A nanobody against an LTD domain-containing protein from Adineta steineri

The site on this LTD domain-containing protein from Adineta steineri posed a problem of mixed chemistry. Its strands carried greasy side chains right beside glutamates, so a nanobody had to cover nonpolar surface while accommodating charged groups that are costly to take out of water. All structures and binding effects described here were computed, not measured.

Target sequence: MNLLESEDLGPVCIDECLPDGKYSQLANTSAIQDVDLTGWRLLRSVNNAPEISFAMPSNFKLDNRKSVKIYACDEDSERLPCDLVSSNISTWDVGHTIITRLLNDNDEEKAVHIQMIAK

Starting nanobody: QVQLVETGGGLVQPGGSLKLSCAASGSSITRYILGWYRQAPGKQRELVATMLLKGSTESEDSVKGRFTISRDNAKNTVYLQMNSLKPEDTAVYYCNAINVYGPVTEYWGQGTQVTVSS

Numbering ran sequentially along each chain, with no antibody scheme. Every mutation was made in the binder, on the running best of the moment.

Mutant 1. Leu53Phe in CDR2 was combined with Val100Thr in CDR3. Leu53 had lain against target Ile114 and hydrogen-bonded through its backbone to target Glu5, while Val100 had touched target Ile99 and Val112. By the model's reckoning, this variant was a stronger binder than the starting design, and it became the running best. Phe53 kept the old contacts and also reached target Glu7 and Val112, and Thr100 sat against target Ile99 and Ile114. Wider coverage by the ring was a plausible cause, though neither mutation was tested alone.

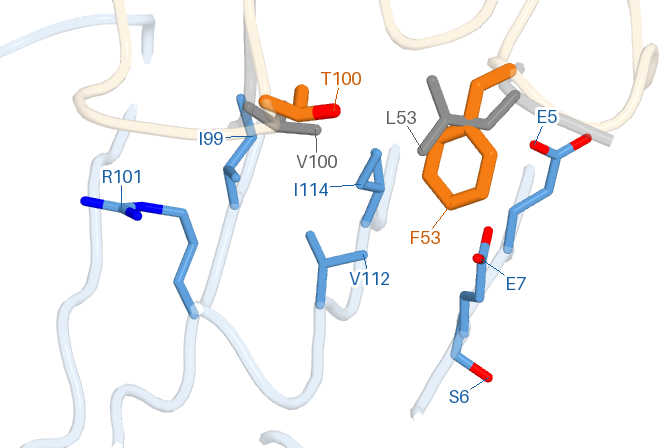
Leu53Phe and Val100Thr near target Glu5, Glu7, Ile99, Val112 and Ile114, with old side chains gray, new ones orange and target residues blue. In every panel, a dashed line is a polar contact in that particular model; the text follows the consensus of the predictions, so the two can differ.

Mutant 2. Ile33Tyr changed a CDR1 residue resting on target Ile99 and Ile114, and Tyr101Arg changed a CDR3 residue beside target Glu109. The variant was predicted to be a far weaker binder than the running best and was dropped. No reliable complex emerged. Tyrosine may have crowded the target isoleucines, but the arginine could also have been responsible.

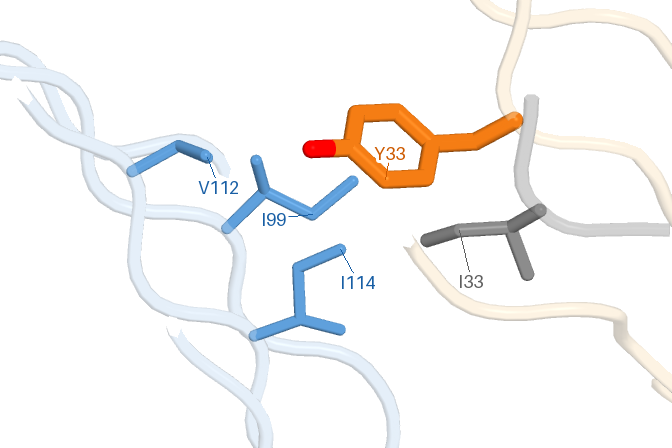
Ile33Tyr with target Ile99, Val112 and Ile114.

Mutant 3. Glu58Asp shortened a CDR2 side chain lying on target Met1 and Leu3, while Thr100Val restored valine against target Ile99 and Ile114. With these mutations, computed binding came out about equal to the running best, which stayed in place. Both positions kept their partners, and Asp58 added a hydrogen bond to the backbone of target Asn2. Valine and threonine, similar in shape, seemed interchangeable here.

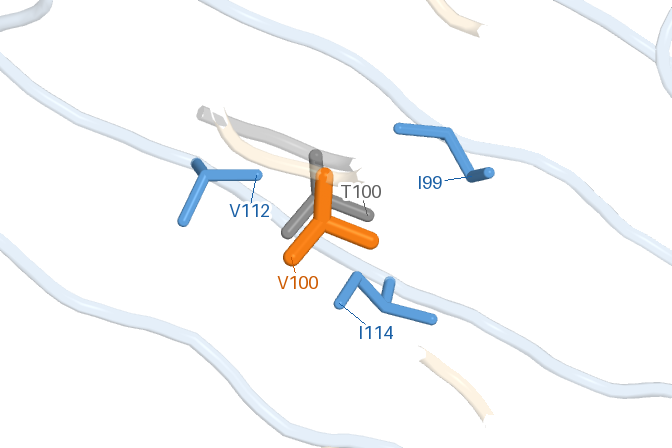
Thr100Val with target Ile99, Val112 and Ile114.

Mutant 4. Thr100Ser alone removed a methyl group from the residue touching target Ile99 and Ile114. It likely disfavored complex formation and was not kept. The model could not place this binder with confidence. Since valine had been tolerated, position 100 probably needed a branched side chain more than a hydroxyl.

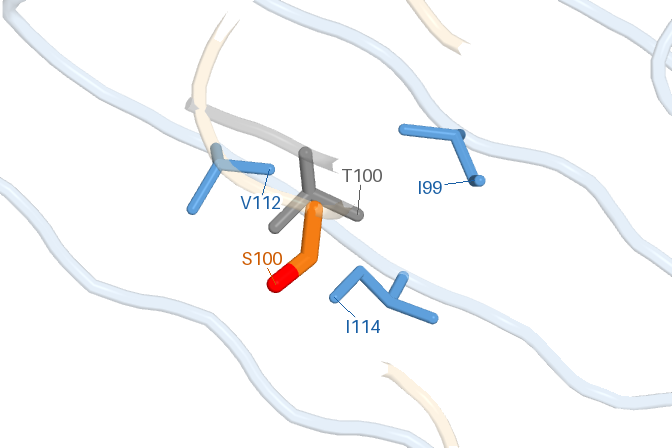
Thr100Ser with target Ile99, Val112 and Ile114.

Mutant 5. Ile98Pro altered a CDR3 residue in contact with target Asn48. Compared with the running best, it produced much looser predicted binding and was discarded. No convincing binding arrangement was found. Proline restricts the backbone and lacks an amide hydrogen, so it may have distorted the base of the loop.

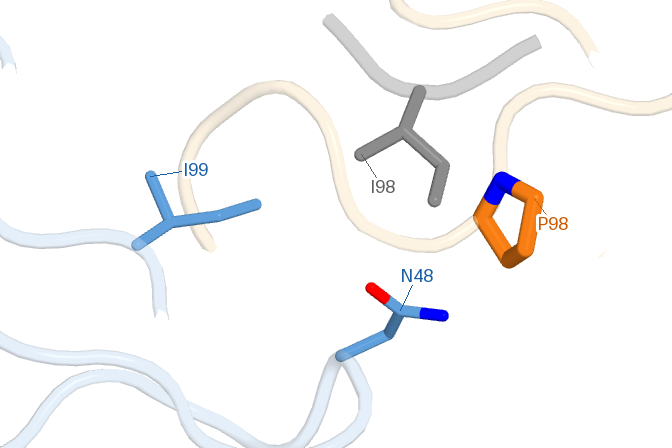
Ile98Pro, laid onto the earlier design's pose, with target Asn48 and Ile99.

Mutant 6. Lys54His was paired with Gly102Asp. Lys54 had lain along target Glu5 and hydrogen-bonded to it and to the backbone of target Ser6, while the Gly102 backbone had bonded to target Arg101 and Glu109. With both introduced, the modelled affinity fell sharply, and neither was kept. The docking became uncertain. Losing a long, positive side chain beside target Glu5 may have hurt, although the pair did not separate the causes.

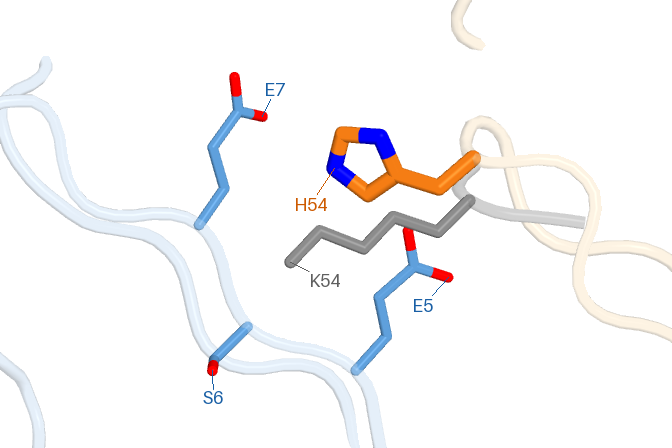
Lys54His with target Glu5, Ser6 and Glu7.

Mutant 7. Arg31Lys changed a CDR1 residue salt-bridged to target Glu7 and Glu109, and Tyr101Phe removed the hydroxyl from the ring against target Glu109. By the model's reckoning, the variant was as good a binder as the running best, which was retained. Lys31 held no lasting contact, and Phe101 only grazed target Glu109. The salt bridges apparently contributed little, perhaps because water competed for them.

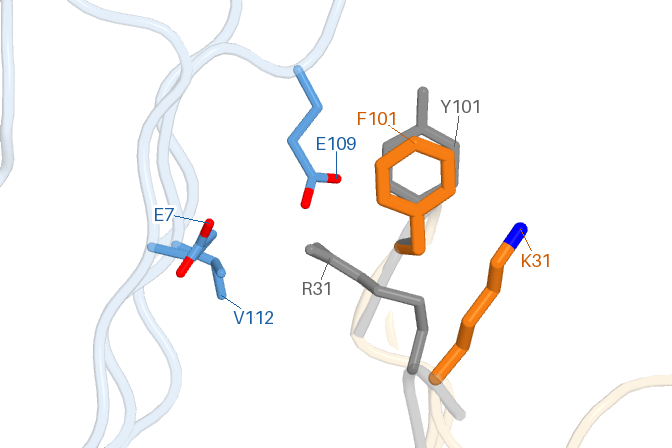
Tyr101Phe and Arg31Lys with target Glu7, Glu109 and Val112.

Mutant 8. Ile33Met and Phe53Asn changed residues that both touched target Ile114. Ile33 had also met target Ile99, and Phe53 target Glu5, Glu7 and Val112. This variant was expected to be a much weaker binder than the running best and was set aside. It had no dependable pose. A flexible methionine and a small polar amide probably covered the greasy patch poorly.

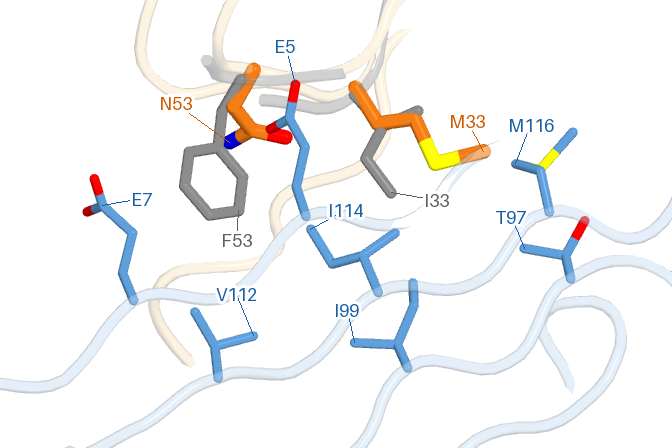
Phe53Asn and Ile33Met with target Glu5, Glu7, Ile99, Val112 and Ile114.

Mutant 9. Glu58Asp and Gly102Asp were now combined. Glu58 had rested on target Met1 and Leu3, and the Gly102 backbone had bonded to target Arg101 and Glu109. Computed binding came out stronger than for the running best, and both mutations were carried forward. Asp58 kept its neighbors, whereas Asp102 made no persistent contact. Binder Leu47 and Thr50 gained target Met1, and binder Leu52 gained target Leu4, while CDR3 lost some packing. A closer fit at the target's N-terminus may have outweighed the losses. The result also cast suspicion on Lys54His in mutant 6.

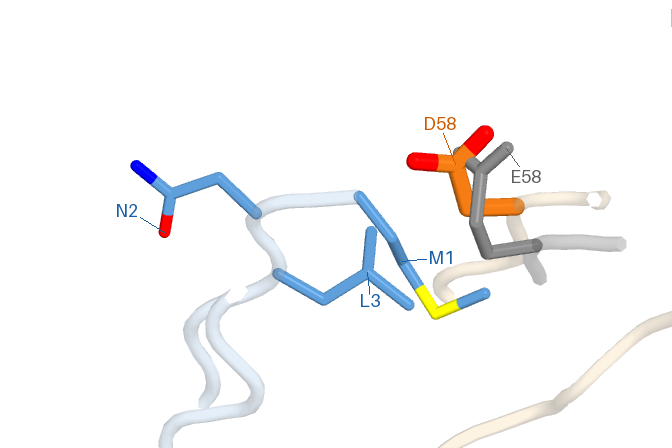
Glu58Asp with target Met1, Asn2 and Leu3.

Mutant 10. Gly55Arg added a large side chain where the CDR2 backbone bonded to target Glu5, and Thr100Ser trimmed the residue against target Ile114. The pair likely disfavored complex formation strongly and was dropped. No trustworthy complex was obtained. The serine had already done harm alone, so the arginine's share remained unknown.

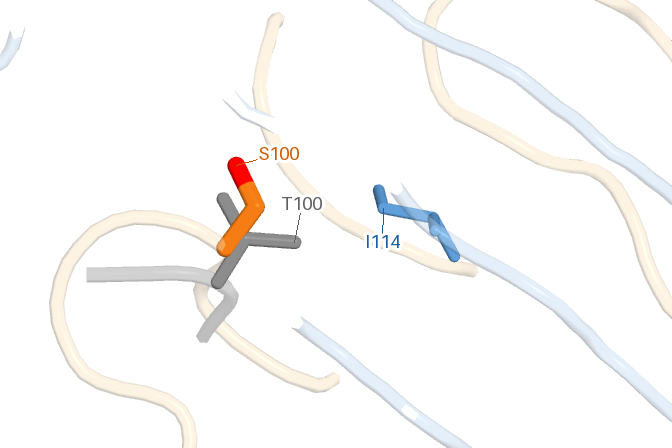
Thr100Ser with target Ile114.

Mutant 11. Thr50Phe enlarged a CDR2 residue touching target Met1 and Met116. Leu52Val shortened one surrounded by target Leu3, Leu4, Glu5, Ile114 and Met116. Compared with the running best, they produced far looser predicted binding and were not adopted. The model settled on no clear pose. The ring may have crowded the methionines, or the valine may have left a gap.

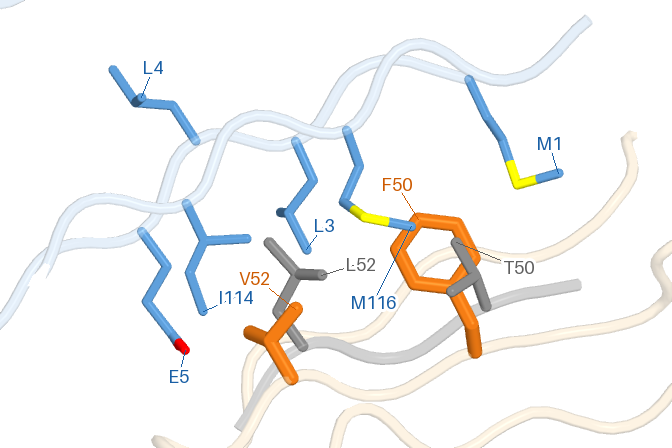
Leu52Val and Thr50Phe with target Met1, Leu3, Leu4, Glu5, Ile114 and Met116.

Mutant 12. Ile33Met, at the contact with target Ile99 and Ile114, was combined with Leu52Tyr, at the contact with target Leu3 through Glu5, Ile114 and Met116. With these introduced, the expected affinity fell steeply, and the running best stood. The binder's placement was again unresolved. Tyrosine was perhaps too bulky for the leucine's space, though the methionine could have contributed.

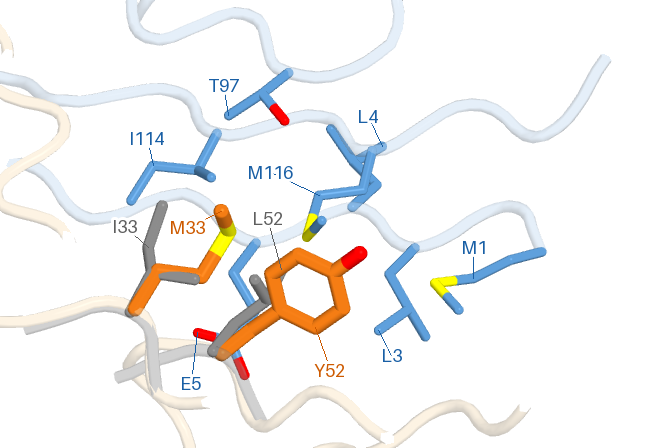
Leu52Tyr and Ile33Met, laid onto the earlier design's pose, with target Leu3, Glu5, Ile114 and Met116.

Mutant 13. Glu106Trp alone replaced a CDR3 residue hydrogen-bonded to target Asn48. By the model's reckoning, this variant was a stronger binder than the running best and took its place. The indole spread across target Asn47, Asn48, His96 and Thr97. A broad ring covering these loop and strand residues seemed worth more than the glutamate's hydrogen bond, even with some contacts lost elsewhere.

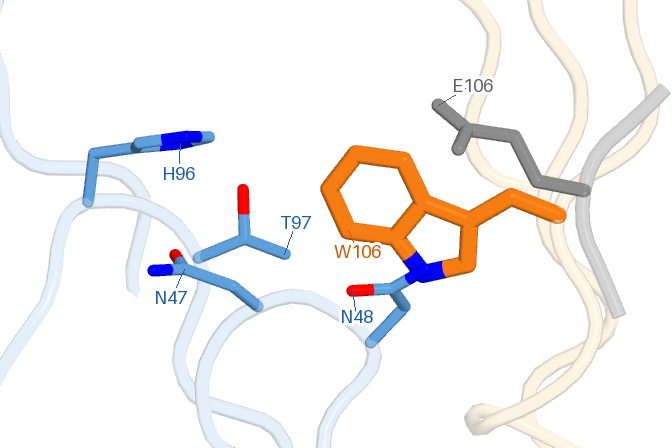
Glu106Trp with target Asn47, Asn48, His96 and Thr97.

Mutant 14. Leu52Lys put a charge where leucine had met target Leu3, Leu4, Glu5 and Ile114, and Tyr101Val removed the ring beside target Glu109. The variant was predicted to be a far weaker binder than the running best and was discarded. No credible docking resulted. Burying lysine among mostly nonpolar residues was the likelier cause, though it was not isolated.

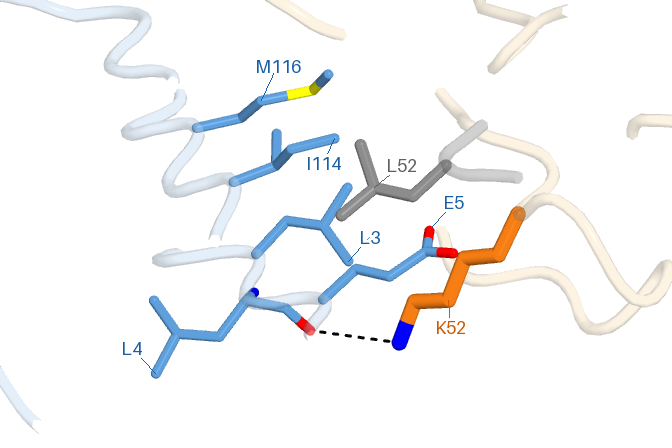
Leu52Lys with target Leu3, Leu4, Glu5, Ile114 and Met116.

Mutant 15. Phe53Arg replaced the ring on target Glu7, Val112 and Ile114. Asp58Glu lengthened a residue that touched target Met1 and Leu3 and by then bonded to the backbone of target Asn2. Modelled binding came out weaker than for the running best, so neither was kept. Arg53 formed salt bridges with target Glu5 and Glu7 but gave up the nonpolar packing. Glu58 lost the Asn2 bond, and binder Gly55 and Ser56 lost their bonds to target Glu5. Charge pairing apparently could not repay these losses.

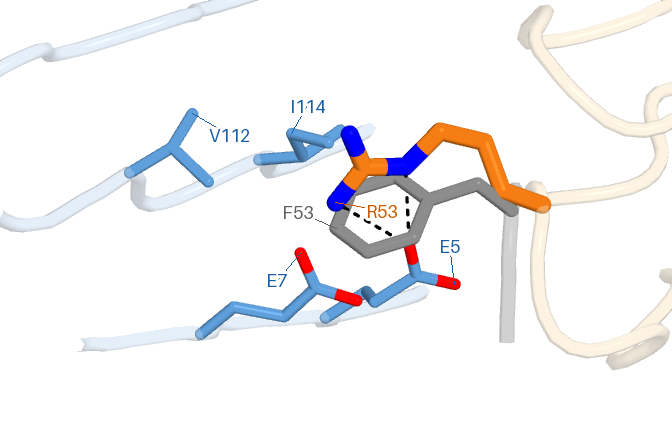
Phe53Arg with target Glu5, Glu7, Val112 and Ile114.

Mutant 16. Ser56Arg changed a CDR2 residue bonded to target Glu5 through both backbone and hydroxyl. Trp106Glu removed the indole from target Asn47, Asn48, His96 and Thr97. Together they likely disfavored complex formation, and they were dropped. Arg56 kept the backbone bond but made no salt bridge, and Glu106 hardly reached target Asn48. Given mutant 13, losing the tryptophan probably explained at least part of the decline.

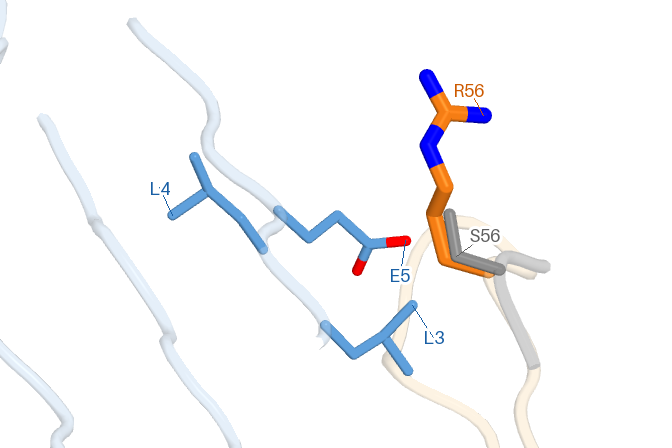
Ser56Arg with target Leu3, Leu4 and Glu5.

Mutant 17. Leu52Ile and Phe53Ser changed neighbors that had jointly covered target Leu3, Leu4, Glu5, Glu7, Val112 and Ile114. Compared with the running best, they produced looser computed binding and were not retained. Ile52 touched only target Leu3 and Glu5. Ser53 added a hydrogen bond to target Glu5, but binder Lys54 lost its hold there. Neither new residue reached target Ile114, which again suggested that polar bonds could not replace this packing.

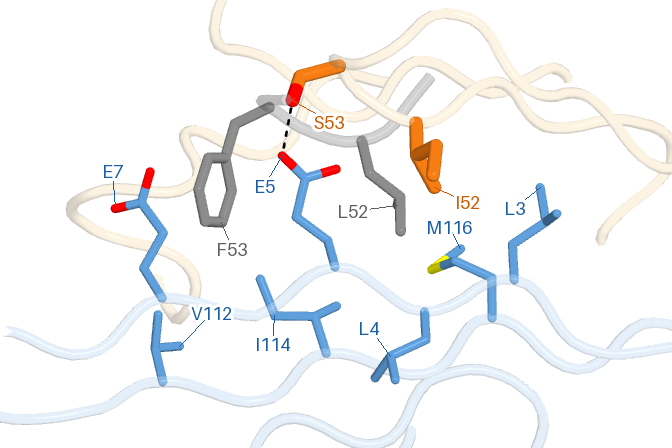
Leu52Ile and Phe53Ser with target Leu3, Glu5, Glu7, Val112 and Ile114.

Mutant 18. Tyr101Asp replaced the ring against target Glu109, and Asp102Gly restored glycine at a position that had lacked a stable contact. With these introduced, the predicted affinity rose, and the variant became the running best. The Gly102 backbone bonded again to target Arg101 and Glu109, and binder Trp106 gained a bond to the backbone of target Asn47. These bonds may have driven the gain. Asp101 sat near the like charge of target Glu109, so its contacts offered no explanation.

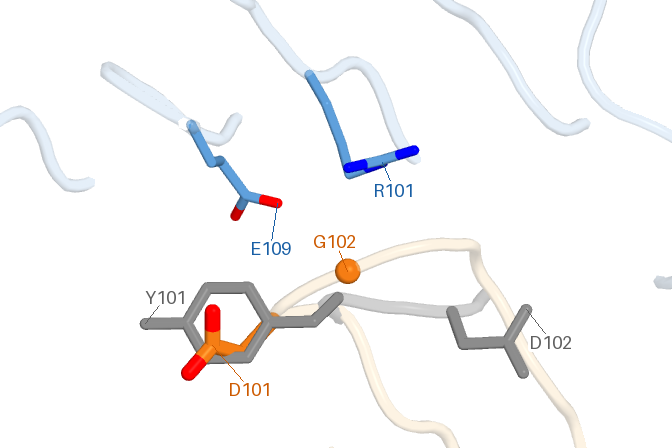
Tyr101Asp and Asp102Gly with target Arg101 and Glu109.

Mutant 19. Thr30Asn changed a CDR1 residue with no regular target partner, and Thr57Lys changed a CDR2 residue that only brushed target Leu3. By the model's reckoning, the variant was as good a binder as the running best, which was left unchanged. Asn30 stayed clear of the target, and Lys57 still only skimmed target Leu3. Both positions seemed too peripheral to matter much.

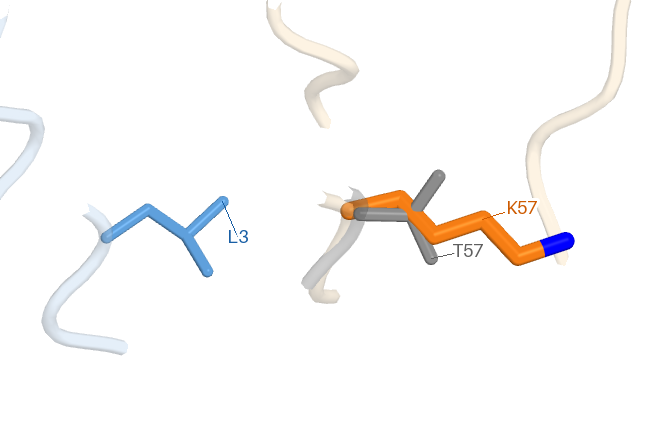
Thr57Lys with target Leu3.

The best design overall was mutant 18, which carried Leu53Phe, Glu58Asp, Val100Thr, Tyr101Asp and Glu106Trp relative to the start. It was predicted to bind far better than the starting nanobody, although its modelled interface was only moderately certain.

Final nanobody: QVQLVETGGGLVQPGGSLKLSCAASGSSITRYILGWYRQAPGKQRELVATMLFKGSTDSEDSVKGRFTISRDNAKNTVYLQMNSLKPEDTAVYYCNAINTDGPVTWYWGQGTQVTVSS

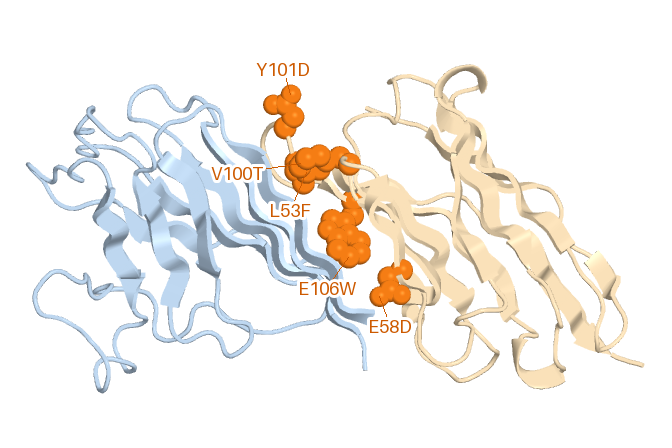
The whole final complex, with the target pale blue, the binder pale orange and side chains that differ from the start as orange spheres.

The predictions favored a binder that covered the nonpolar patch of target Leu3, Ile99, Val112 and Ile114. That meant isoleucine at binder position 33, leucine at 52, phenylalanine at 53 and a small branched residue, threonine or valine, at 100. Target Glu5 was best met by the backbone of binder residues 53 to 56 and the Ser56 hydroxyl, with Lys54 alongside. At the edges, the model preferred binder Asp58 by the target's N-terminus and Trp106 over target Asn47, Asn48 and Thr97. Binder Gly102, in company with Asp101, offered its backbone to target Arg101 and Glu109.

The predictions argued against proline at binder position 98 and serine at 100. Less directly, because those mutations came in pairs, they also argued against reshaping positions 33, 50 and 52 or making 53 polar. No mutant that added a positive charge improved predicted binding, despite the target's many glutamates.